# Nanobody changes against a bacterial 6-carboxy-tetrahydropterin synthase

A histidine on a loop, followed directly by a lysine and an asparagine, gives this binding site its most distinctive feature: a ring, a positive charge and a polar side chain in a row. The target is 6-carboxy-5,6,7,8-tetrahydropterin synthase from Bacteria, and the binder is a nanobody. Every structure, contact and binding outcome described here was computed by a model, and none was measured. Both chains are numbered sequentially from their first residue.

Target sequence: MFEIEVELSFSSAHYLRGYKGKCESLHGHNWRVKATVSGKELNKEGLLLDFKELKERLRNVLEELDHKNLNEISYFKKVNPTSENIAKFIFDKLKREIIKGKLKKITVWESDNSSASYYEE

Starting nanobody: QVQLVESGGGLVQAGGSLRLSCAVSGRTSSPLVIGWFRQAPGKEREFVAGILWRGDFTYVADSAKGRFTISRDNAKNSVYLQMDSLKPEDTALYYCAALVSLEGWNAGSESGYDYWGQGTQVTVSS

Structure prediction before any mutation:
Amino acid sequence: MFEIEVELSFSSAHYLRGYKGKCESLHGHNWRVKATVSGKELNKEGLLLDFKELKERLRNVLEELDHKNLNEISYFKKVNPTSENIAKFIFDKLKREIIKGKLKKITVWESDNSSASYYEE
Amino acid sequence: QVQLVESGGGLVQAGGSLRLSCAVSGRTSSPLVIGWFRQAPGKEREFVAGILWRGDFTYVADSAKGRFTISRDNAKNSVYLQMDSLKPEDTALYYCAALVSLEGWNAGSESGYDYWGQGTQVTVSS
Repeated sequence: MFEIEVELSFSSAHYLRGYKGKCESLHGHNWRVKATVSGKELNKEGLLLDFKELKERLRNVLEELDHKNLNEISYFKKVNPTSENIAKFIFDKLKREIIKGKLKKITVWESDNSSASYYEE
Repeated sequence: QVQLVESGGGLVQAGGSLRLSCAVSGRTSSPLVIGWFRQAPGKEREFVAGILWRGDFTYVADSAKGRFTISRDNAKNSVYLQMDSLKPEDTALYYCAALVSLEGWNAGSESGYDYWGQGTQVTVSS
């Protein structure tokens, strides 16, 4: 079984509805995002999936979030834009774009030492 | 490096209007937030209004809601503060500021703003 990973980032603002504390007010983060793709088979060049292709597809998903107030995006009007829900949003969007291998996991870092992941087995 | 130049200040009677301009230039590819702040003599500098650079999201301080509107002109690379129904307590030096990283930014706070203009004076007479 092979895995490849790519990492990109985006910057946005959010707040958490119904949460008491610092996250209740609109604030911003630089989010780091890692995508993991797995598979058993390599192509003729020995690649599971081209890093450039995976990065481009991930970048297109992140452009929907980048430089925005996440709470104004329609998906996040229904659920709080927590790191967990951000990871799931990115996973669901990117999964539809993967044509080789299987999207295994999306991890988002809210800070250098705090992250959330969404995955499917 | 971002450079900010404010203009449009002046003397106006209570109930009047002014439009402040912030011309944005420099080497950064895009500031993430442009904010207006003000400082009256003997008081701390306070937030007035802000705009996310690439989005249409704006945020206005409670003291200015319904009276002040912040907007952007991409072609002129400028941000505007339209001030209506001005009151004597709006008299202050008004600053434009830029934040290029959202890390550590909170709406209404001046923390994280790295670039500031020299300010433009607004004086509202009674």

In the target's numbering, the loop residues are H67, K68 and N69. Beside them lie a second loop, with S25 and L26, and strands carrying S11, S12 and A13 and the run H27, G28, H29 and N30. The site is therefore mixed, with greasy patches at A13 and L26 set among polar groups. The starting nanobody had no pose that could be trusted, so its contacts could not be read. Each mutant below was compared with the working design, meaning the best design reached by that point.

## W105F

The change W105F, in CDR3 of the nanobody, was flagged as probably tighter than the working design. W105 had no dependable placement to compare with. F105 was modelled against A13, L26, H27 and G28 of the target, with a backbone-to-backbone hydrogen bond to G28. A plausible reason is size: phenylalanine keeps an aromatic, greasy ring but is smaller than tryptophan. W105F was carried forward.

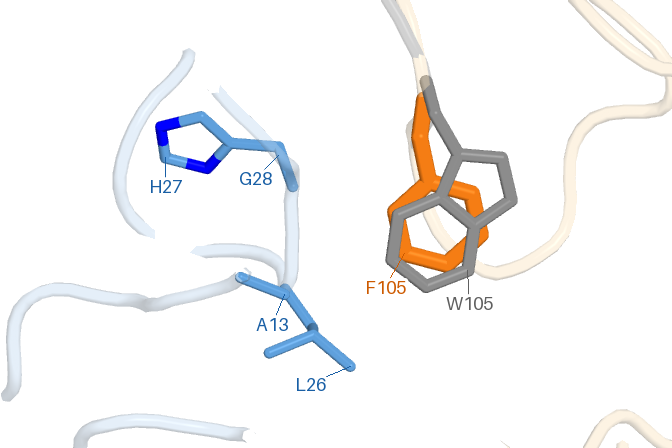
Close-up of W105F with target residues A13, L26, H27 and G28; the old side chain is gray, the new one orange and the target blue. In every panel, a dashed line is a polar contact in that particular model; a bond that most other predictions lack is treated as absent in the text.

## E103R

Judged against the working design, the E103R mutant's predicted hold on the target was looser. E103, also in CDR3, had rested against N30 of the target. With arginine there, the model no longer gave a reliable complex. The change reverses the charge and lengthens the side chain, and either could have disturbed this polar spot. The working design kept E103.

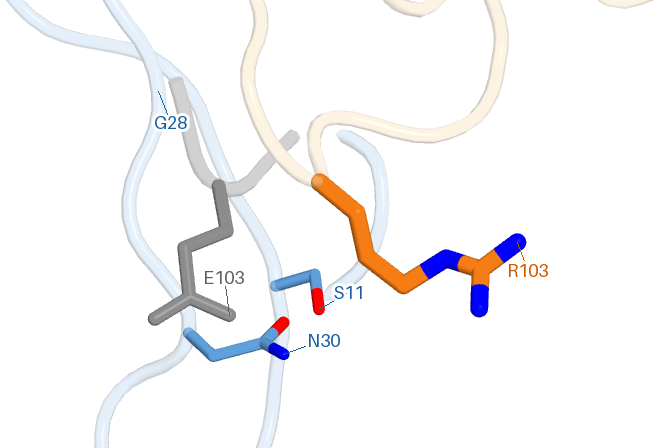
Close-up of E103R with target residues S11, G28 and N30.

## L102I

The computed binding call for L102I against the target was no change. L102, in CDR3, had lain against S11, S12 and G28. I102 kept those neighbors and added H29 and N30, while F105 lost its side-chain contact with G28. Leucine and isoleucine are equally greasy and alike in size, which may be why the gains and the loss roughly balanced. The working design stayed as it was, with L102.

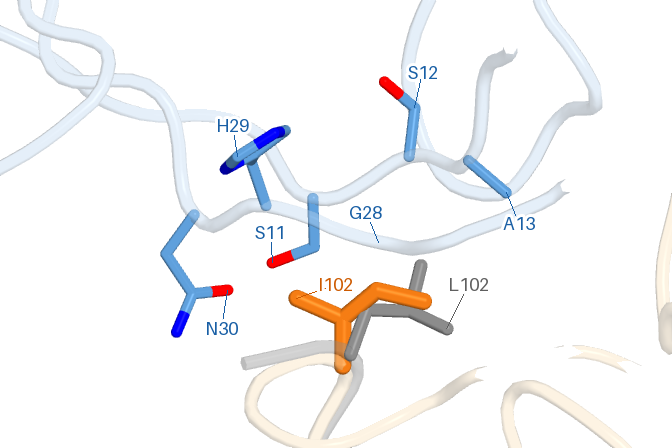
Close-up of L102I with target residues S11, S12, A13, G28, H29 and N30.

## L102I, E103R and N106S

In the mutant combining L102I, E103R and N106S, all in CDR3, the predicted interaction with the target was greatly weakened. Before the changes, L102 met S11, S12 and G28, E103 met N30, and N106 made only slight contact with L26 and H27. None of these contacts could be read with confidence afterward. E103R had already been unfavorable alone and L102I neutral, so the charge reversal probably contributed. The share of N106S cannot be separated. None of the three was kept.

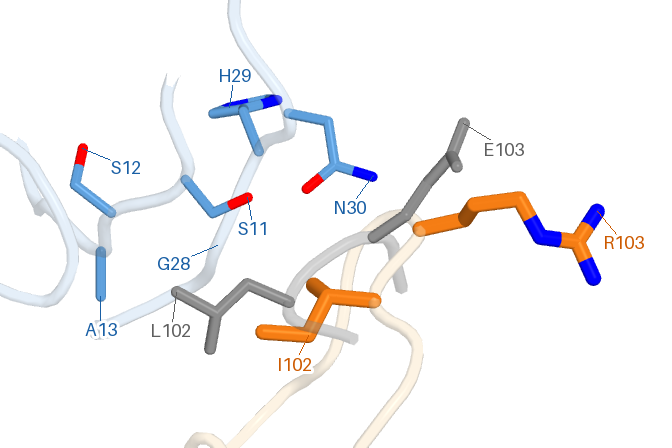
Close-up of L102I and E103R, with the mutant laid onto the earlier design's pose, near target residues S11, S12, A13, G28, H29 and N30.

## S101Y

S101Y was flagged as probably much looser than the working design. S101, in CDR3, had only grazed N30 of the target, and the tyrosine mutant gave no trustworthy pose. Since the serine contributed little contact, the harm probably came from what was added: a bulky ring where a small side chain had fitted. S101 was retained.

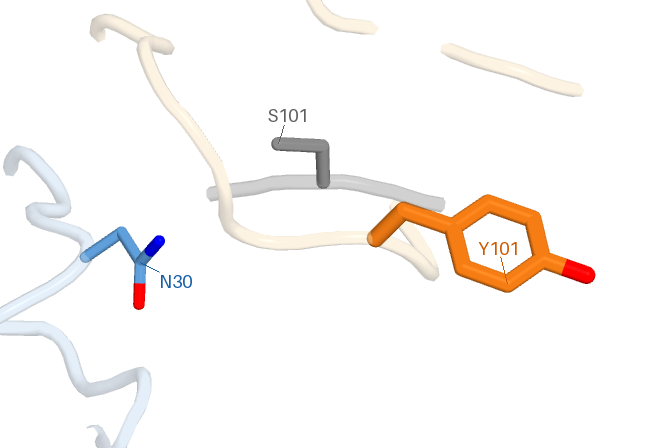
Close-up of S101Y with target residue N30.

## R54F, E103R and F105Y

Judged against the working design, the mutant carrying R54F in CDR2 with E103R and F105Y in CDR3 had a far looser predicted hold on the target. R54 had sat against H67, E103 against N30, and F105 against A13, L26, H27 and G28, with its backbone bond to G28. No dependable interface remained. E103R was unfavorable alone. F105Y may have added to the loss by bringing a hydroxyl into a largely greasy contact, but neither it nor R54F was isolated. All three changes were dropped.

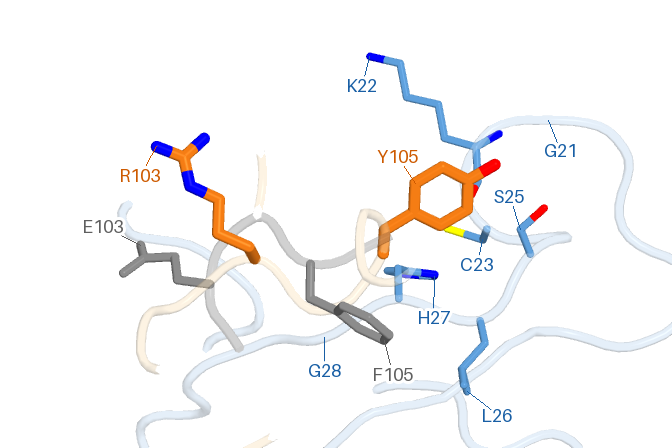
Close-up of F105Y and E103R, with the mutant laid onto the earlier design's pose, near target residues including S25, L26, H27 and G28.

## F57M

The computed binding call for F57M against the target was a loss. F57, in CDR2, had covered L26 and N69, and the methionine mutant had no reliable pose. Methionine is also greasy, but it is flexible and lacks a ring, so the rigid aromatic surface may be what this spot needs. F57 remained.

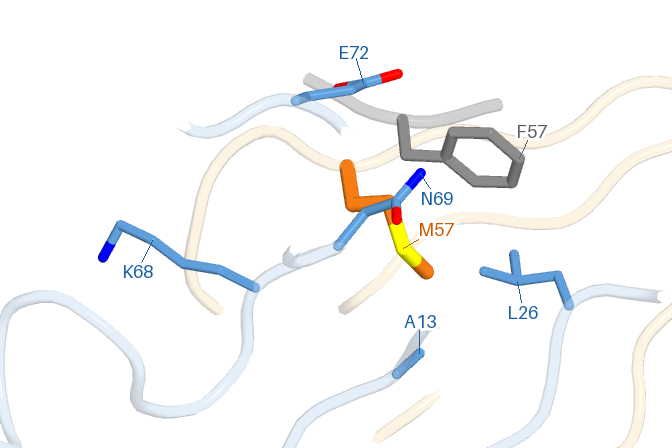
Close-up of F57M with target residues A13, L26, K68, N69 and E72.

## P31S, L52I and T58S

In the mutant combining P31S in CDR1 with L52I and T58S in CDR2, the predicted interaction with the target was strengthened. P31 had made no steady contact, whereas S31 formed a hydrogen bond to H67. Residue 52 moved from K68 and N69 to H67. Position 58 touched nothing steadily before or after. Elsewhere, the backbones of S30 and D56 gained hydrogen bonds to H67 and D56 came to rest against K68, while L32 lost H67 and F105 lost its side-chain contact with G28. The polar serine may have helped at H67, but the changes arrived together and none can be credited alone. All three were carried forward.

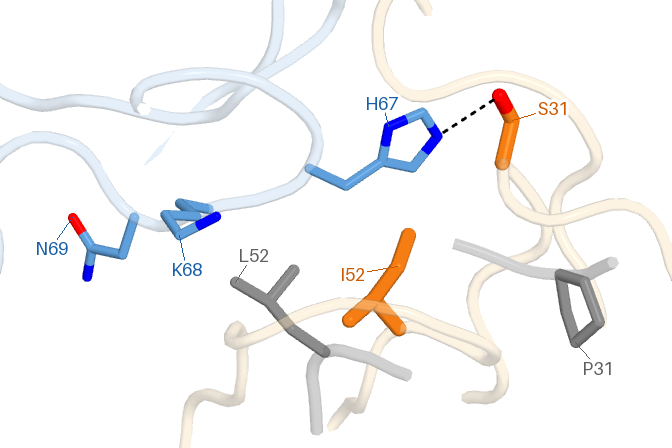
Close-up of L52I and P31S with target residues H67, K68 and N69.

## G104Y and A107E

G104Y and A107E, both in CDR3, were together flagged as probably tighter than the working design. A107 had met L26 through side-chain contact and a backbone-to-backbone hydrogen bond. E107 kept both, reached S25, and added a hydrogen bond from its side chain to the backbone of L26. Y104, like G104, had no steady target contact. Around them, R54 gained a backbone hydrogen bond to H67, while S30 lost its own, L102 left S11, and E103 lost a hydrogen bond to N30. The longer, polar glutamate offers a likely reason for the gain, although G104Y was not tested apart from it. Both changes were carried forward.

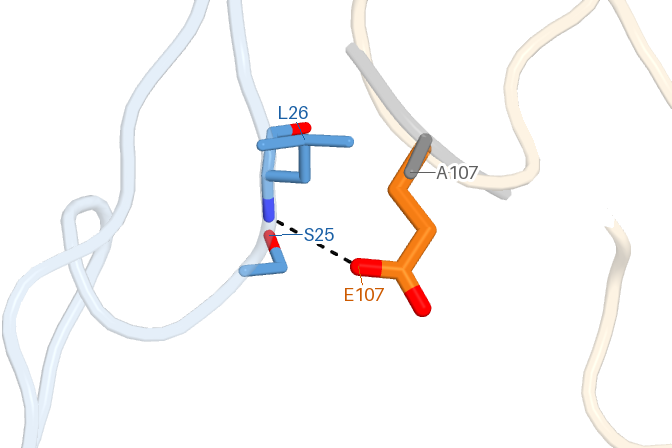
Close-up of A107E with target residues S25 and L26.

## S30T

Judged against the working design, the S30T mutant's predicted hold on the target was looser. S30, in CDR1, had only brushed H67. T30 gained a backbone hydrogen bond to H67, but R54 lost the one it had been making. The extra methyl group of threonine may have shifted the loop, yet one bond exchanged for another does not fully explain the loss. S30 stayed.

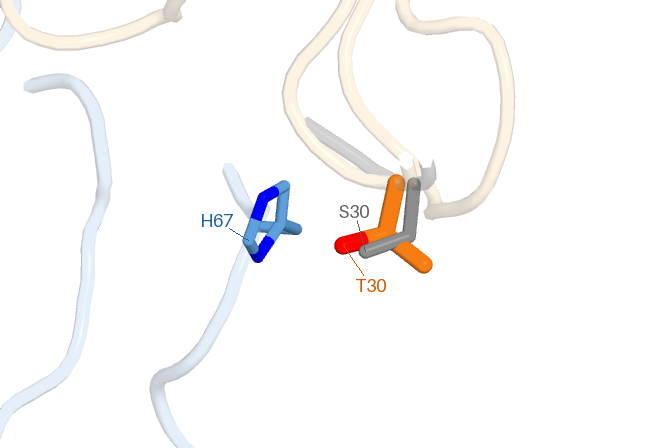
Close-up of S30T with target residue H67.

## S31L and F105V

The computed binding call for S31L in CDR1 with F105V in CDR3 was a large loss. S31 by now made only slight contact with H67, while F105 lay against L26 and held its backbone bond to G28. The mutant had no trustworthy pose. Valine is smaller than phenylalanine and has no ring, a likely handicap against L26, but the effect of S31L cannot be separated from it. Neither change was kept.

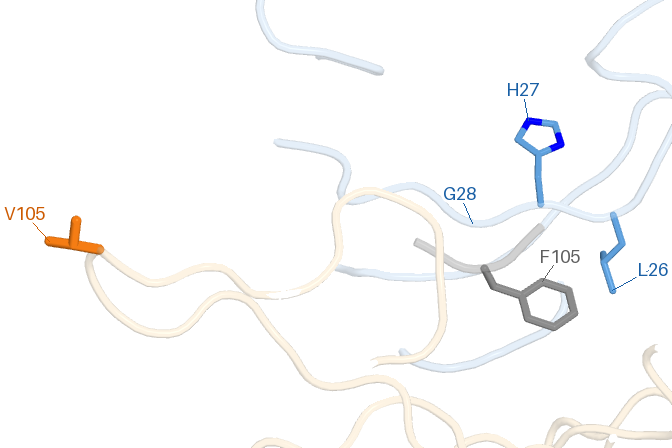
Close-up of F105V, with the mutant laid onto the earlier design's pose, near target residues L26, H27 and G28.

## R54K

In the R54K mutant, the predicted interaction with the target was preserved. Residue 54, in CDR2, made the same backbone hydrogen bond to H67 with either side chain. Lysine also keeps the positive charge, so little of consequence probably changed. The working design retained R54.

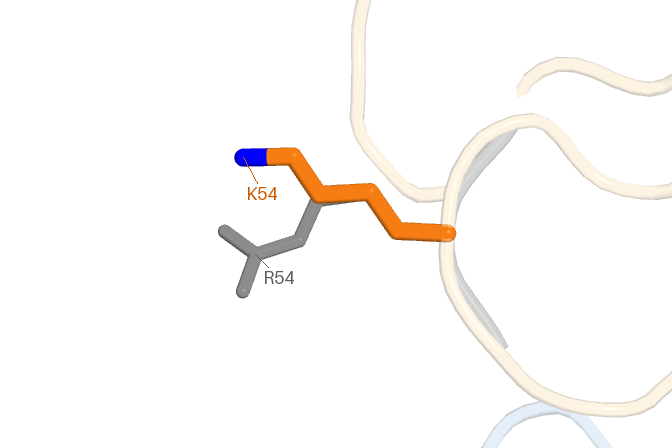
Close-up of R54K, with no target residue close enough to be drawn.

## L102I, in the later working design

L102I, now made alongside the changes accepted since its first test, was flagged as probably tighter than the working design. L102 had been touching S12 and H67. I102 held both and added S11 and A13. The branched, greasy side chain may suit this altered setting better, which would fit the neutral result seen earlier, when the neighbors differed. This time L102I was carried forward.

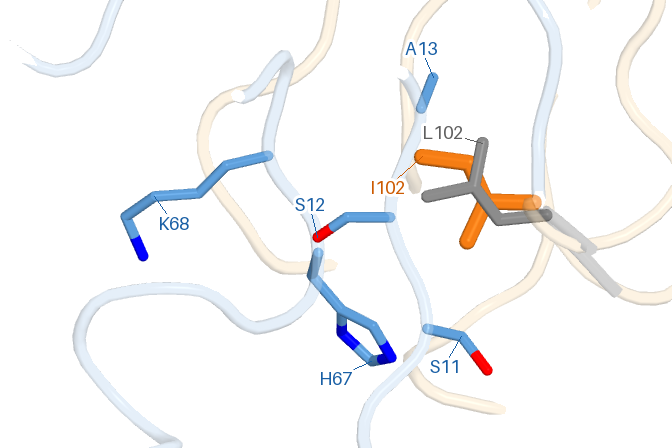
Close-up of L102I with target residues S11, S12, A13, H67 and K68.

## F105L

Judged against the working design, the F105L mutant's predicted hold on the target was far looser. F105 had met L26 and made its backbone bond to G28, and neither contact could be placed reliably with leucine. Leucine is greasy too, so the missing aromatic ring is the likeliest reason. F105 was kept.

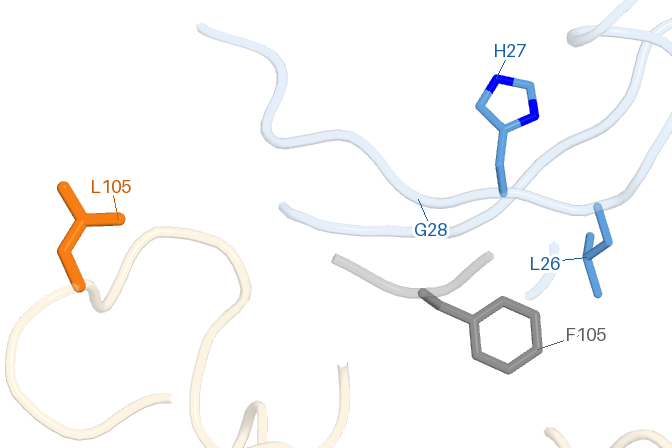
Close-up of F105L, with the mutant laid onto the earlier design's pose, near target residues L26, H27 and G28.

## I34V and E103R

The computed binding call for I34V in CDR1 with E103R in CDR3 was a large loss. I34 had no steady target contact, whereas E103 lay against H29 and N30. No reliable complex remained. The reversed charge at 103 is the likelier cause, given its earlier result alone, but I34V was not isolated. Both changes were dropped.

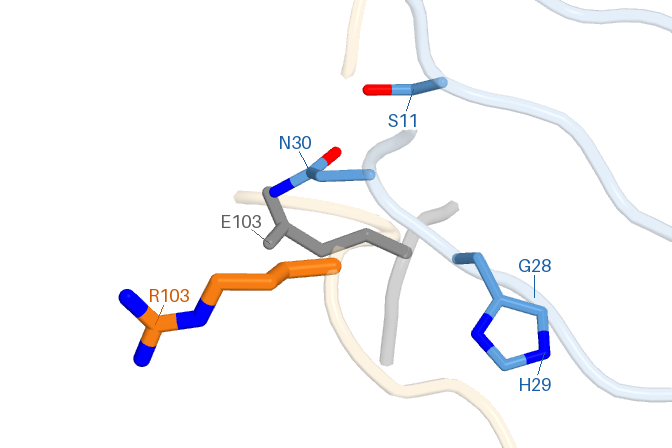
Close-up of E103R with target residues S11, G28, H29 and N30.

## E103R and N106S

In the mutant combining E103R and N106S, both in CDR3, the predicted interaction with the target was greatly weakened. E103 had rested against H29 and N30, and N106 had touched L26 and H27 only lightly. Both contacts vanished with the pose. Arginine at 103 again seems the likelier burden, while N106S remains unresolved. Neither change was kept.

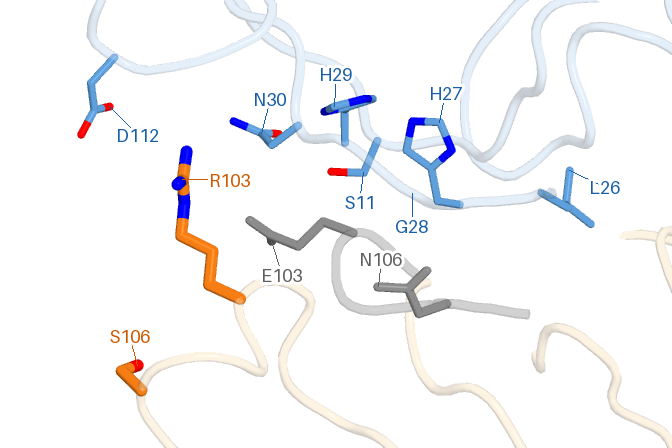
Close-up of E103R and N106S, with the mutant laid onto the earlier design's pose, near target residues including L26, H27, H29 and N30.

## The final design

The best design overall was the L102I mutant from the later test, which carries P31S, L52I, T58S, L102I, G104Y, W105F and A107E. It was predicted to bind far better than the starting nanobody, with moderate confidence in its interface.

Final nanobody: QVQLVESGGGLVQAGGSLRLSCAVSGRTSSSLVIGWFRQAPGKEREFVAGIIWRGDFSYVADSAKGRFTISRDNAKNSVYLQMDSLKPEDTALYYCAALVSIEYFNEGSESGYDYWGQGTQVTVSS

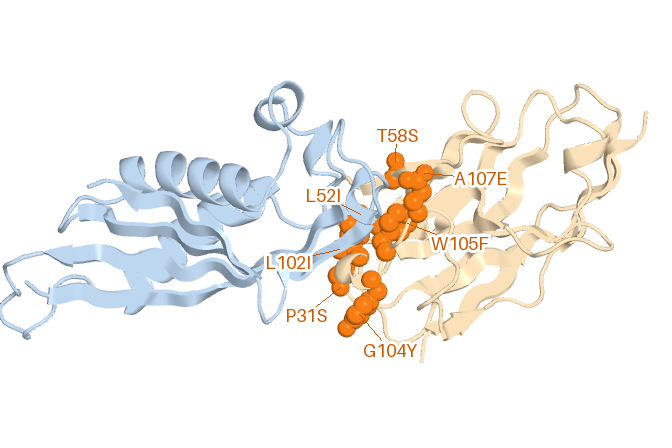
The whole final complex, with the target pale blue, the binder pale orange and the side chains that differ from the start shown as orange spheres.

## What this target wants from a binder

The predictions favor a compact aromatic at binder position 105, set against L26. Phenylalanine was the only residue there that held up: leucine failed alone, and tyrosine and valine failed in company. Position 57 also favors phenylalanine, which in the final model covers A13, L26, K68 and N69.

Position 102 favors a branched, greasy side chain near S11, S12 and A13, with isoleucine's advantage depending on its surroundings. Position 103 favors glutamate beside H29 and N30, and arginine there is best avoided. Position 107 appears to favor glutamate, which reaches S25 and L26, though it was tested only with G104Y.

Around H67 and K68, the modelled hold relies on CDR2. I52 lies against H67, the backbones of R54 and D56 bond to it, and D56 forms a salt bridge with K68. D56 was never varied, so its importance is inferred from contacts alone. Arginine and lysine served equally at 54.

Small side chains are favored at 101, where tyrosine was costly, and at 30, where even threonine was unfavorable. Serine at 31 is promising but was never isolated. The separate effects of positions 34, 58, 104 and 106 remain open.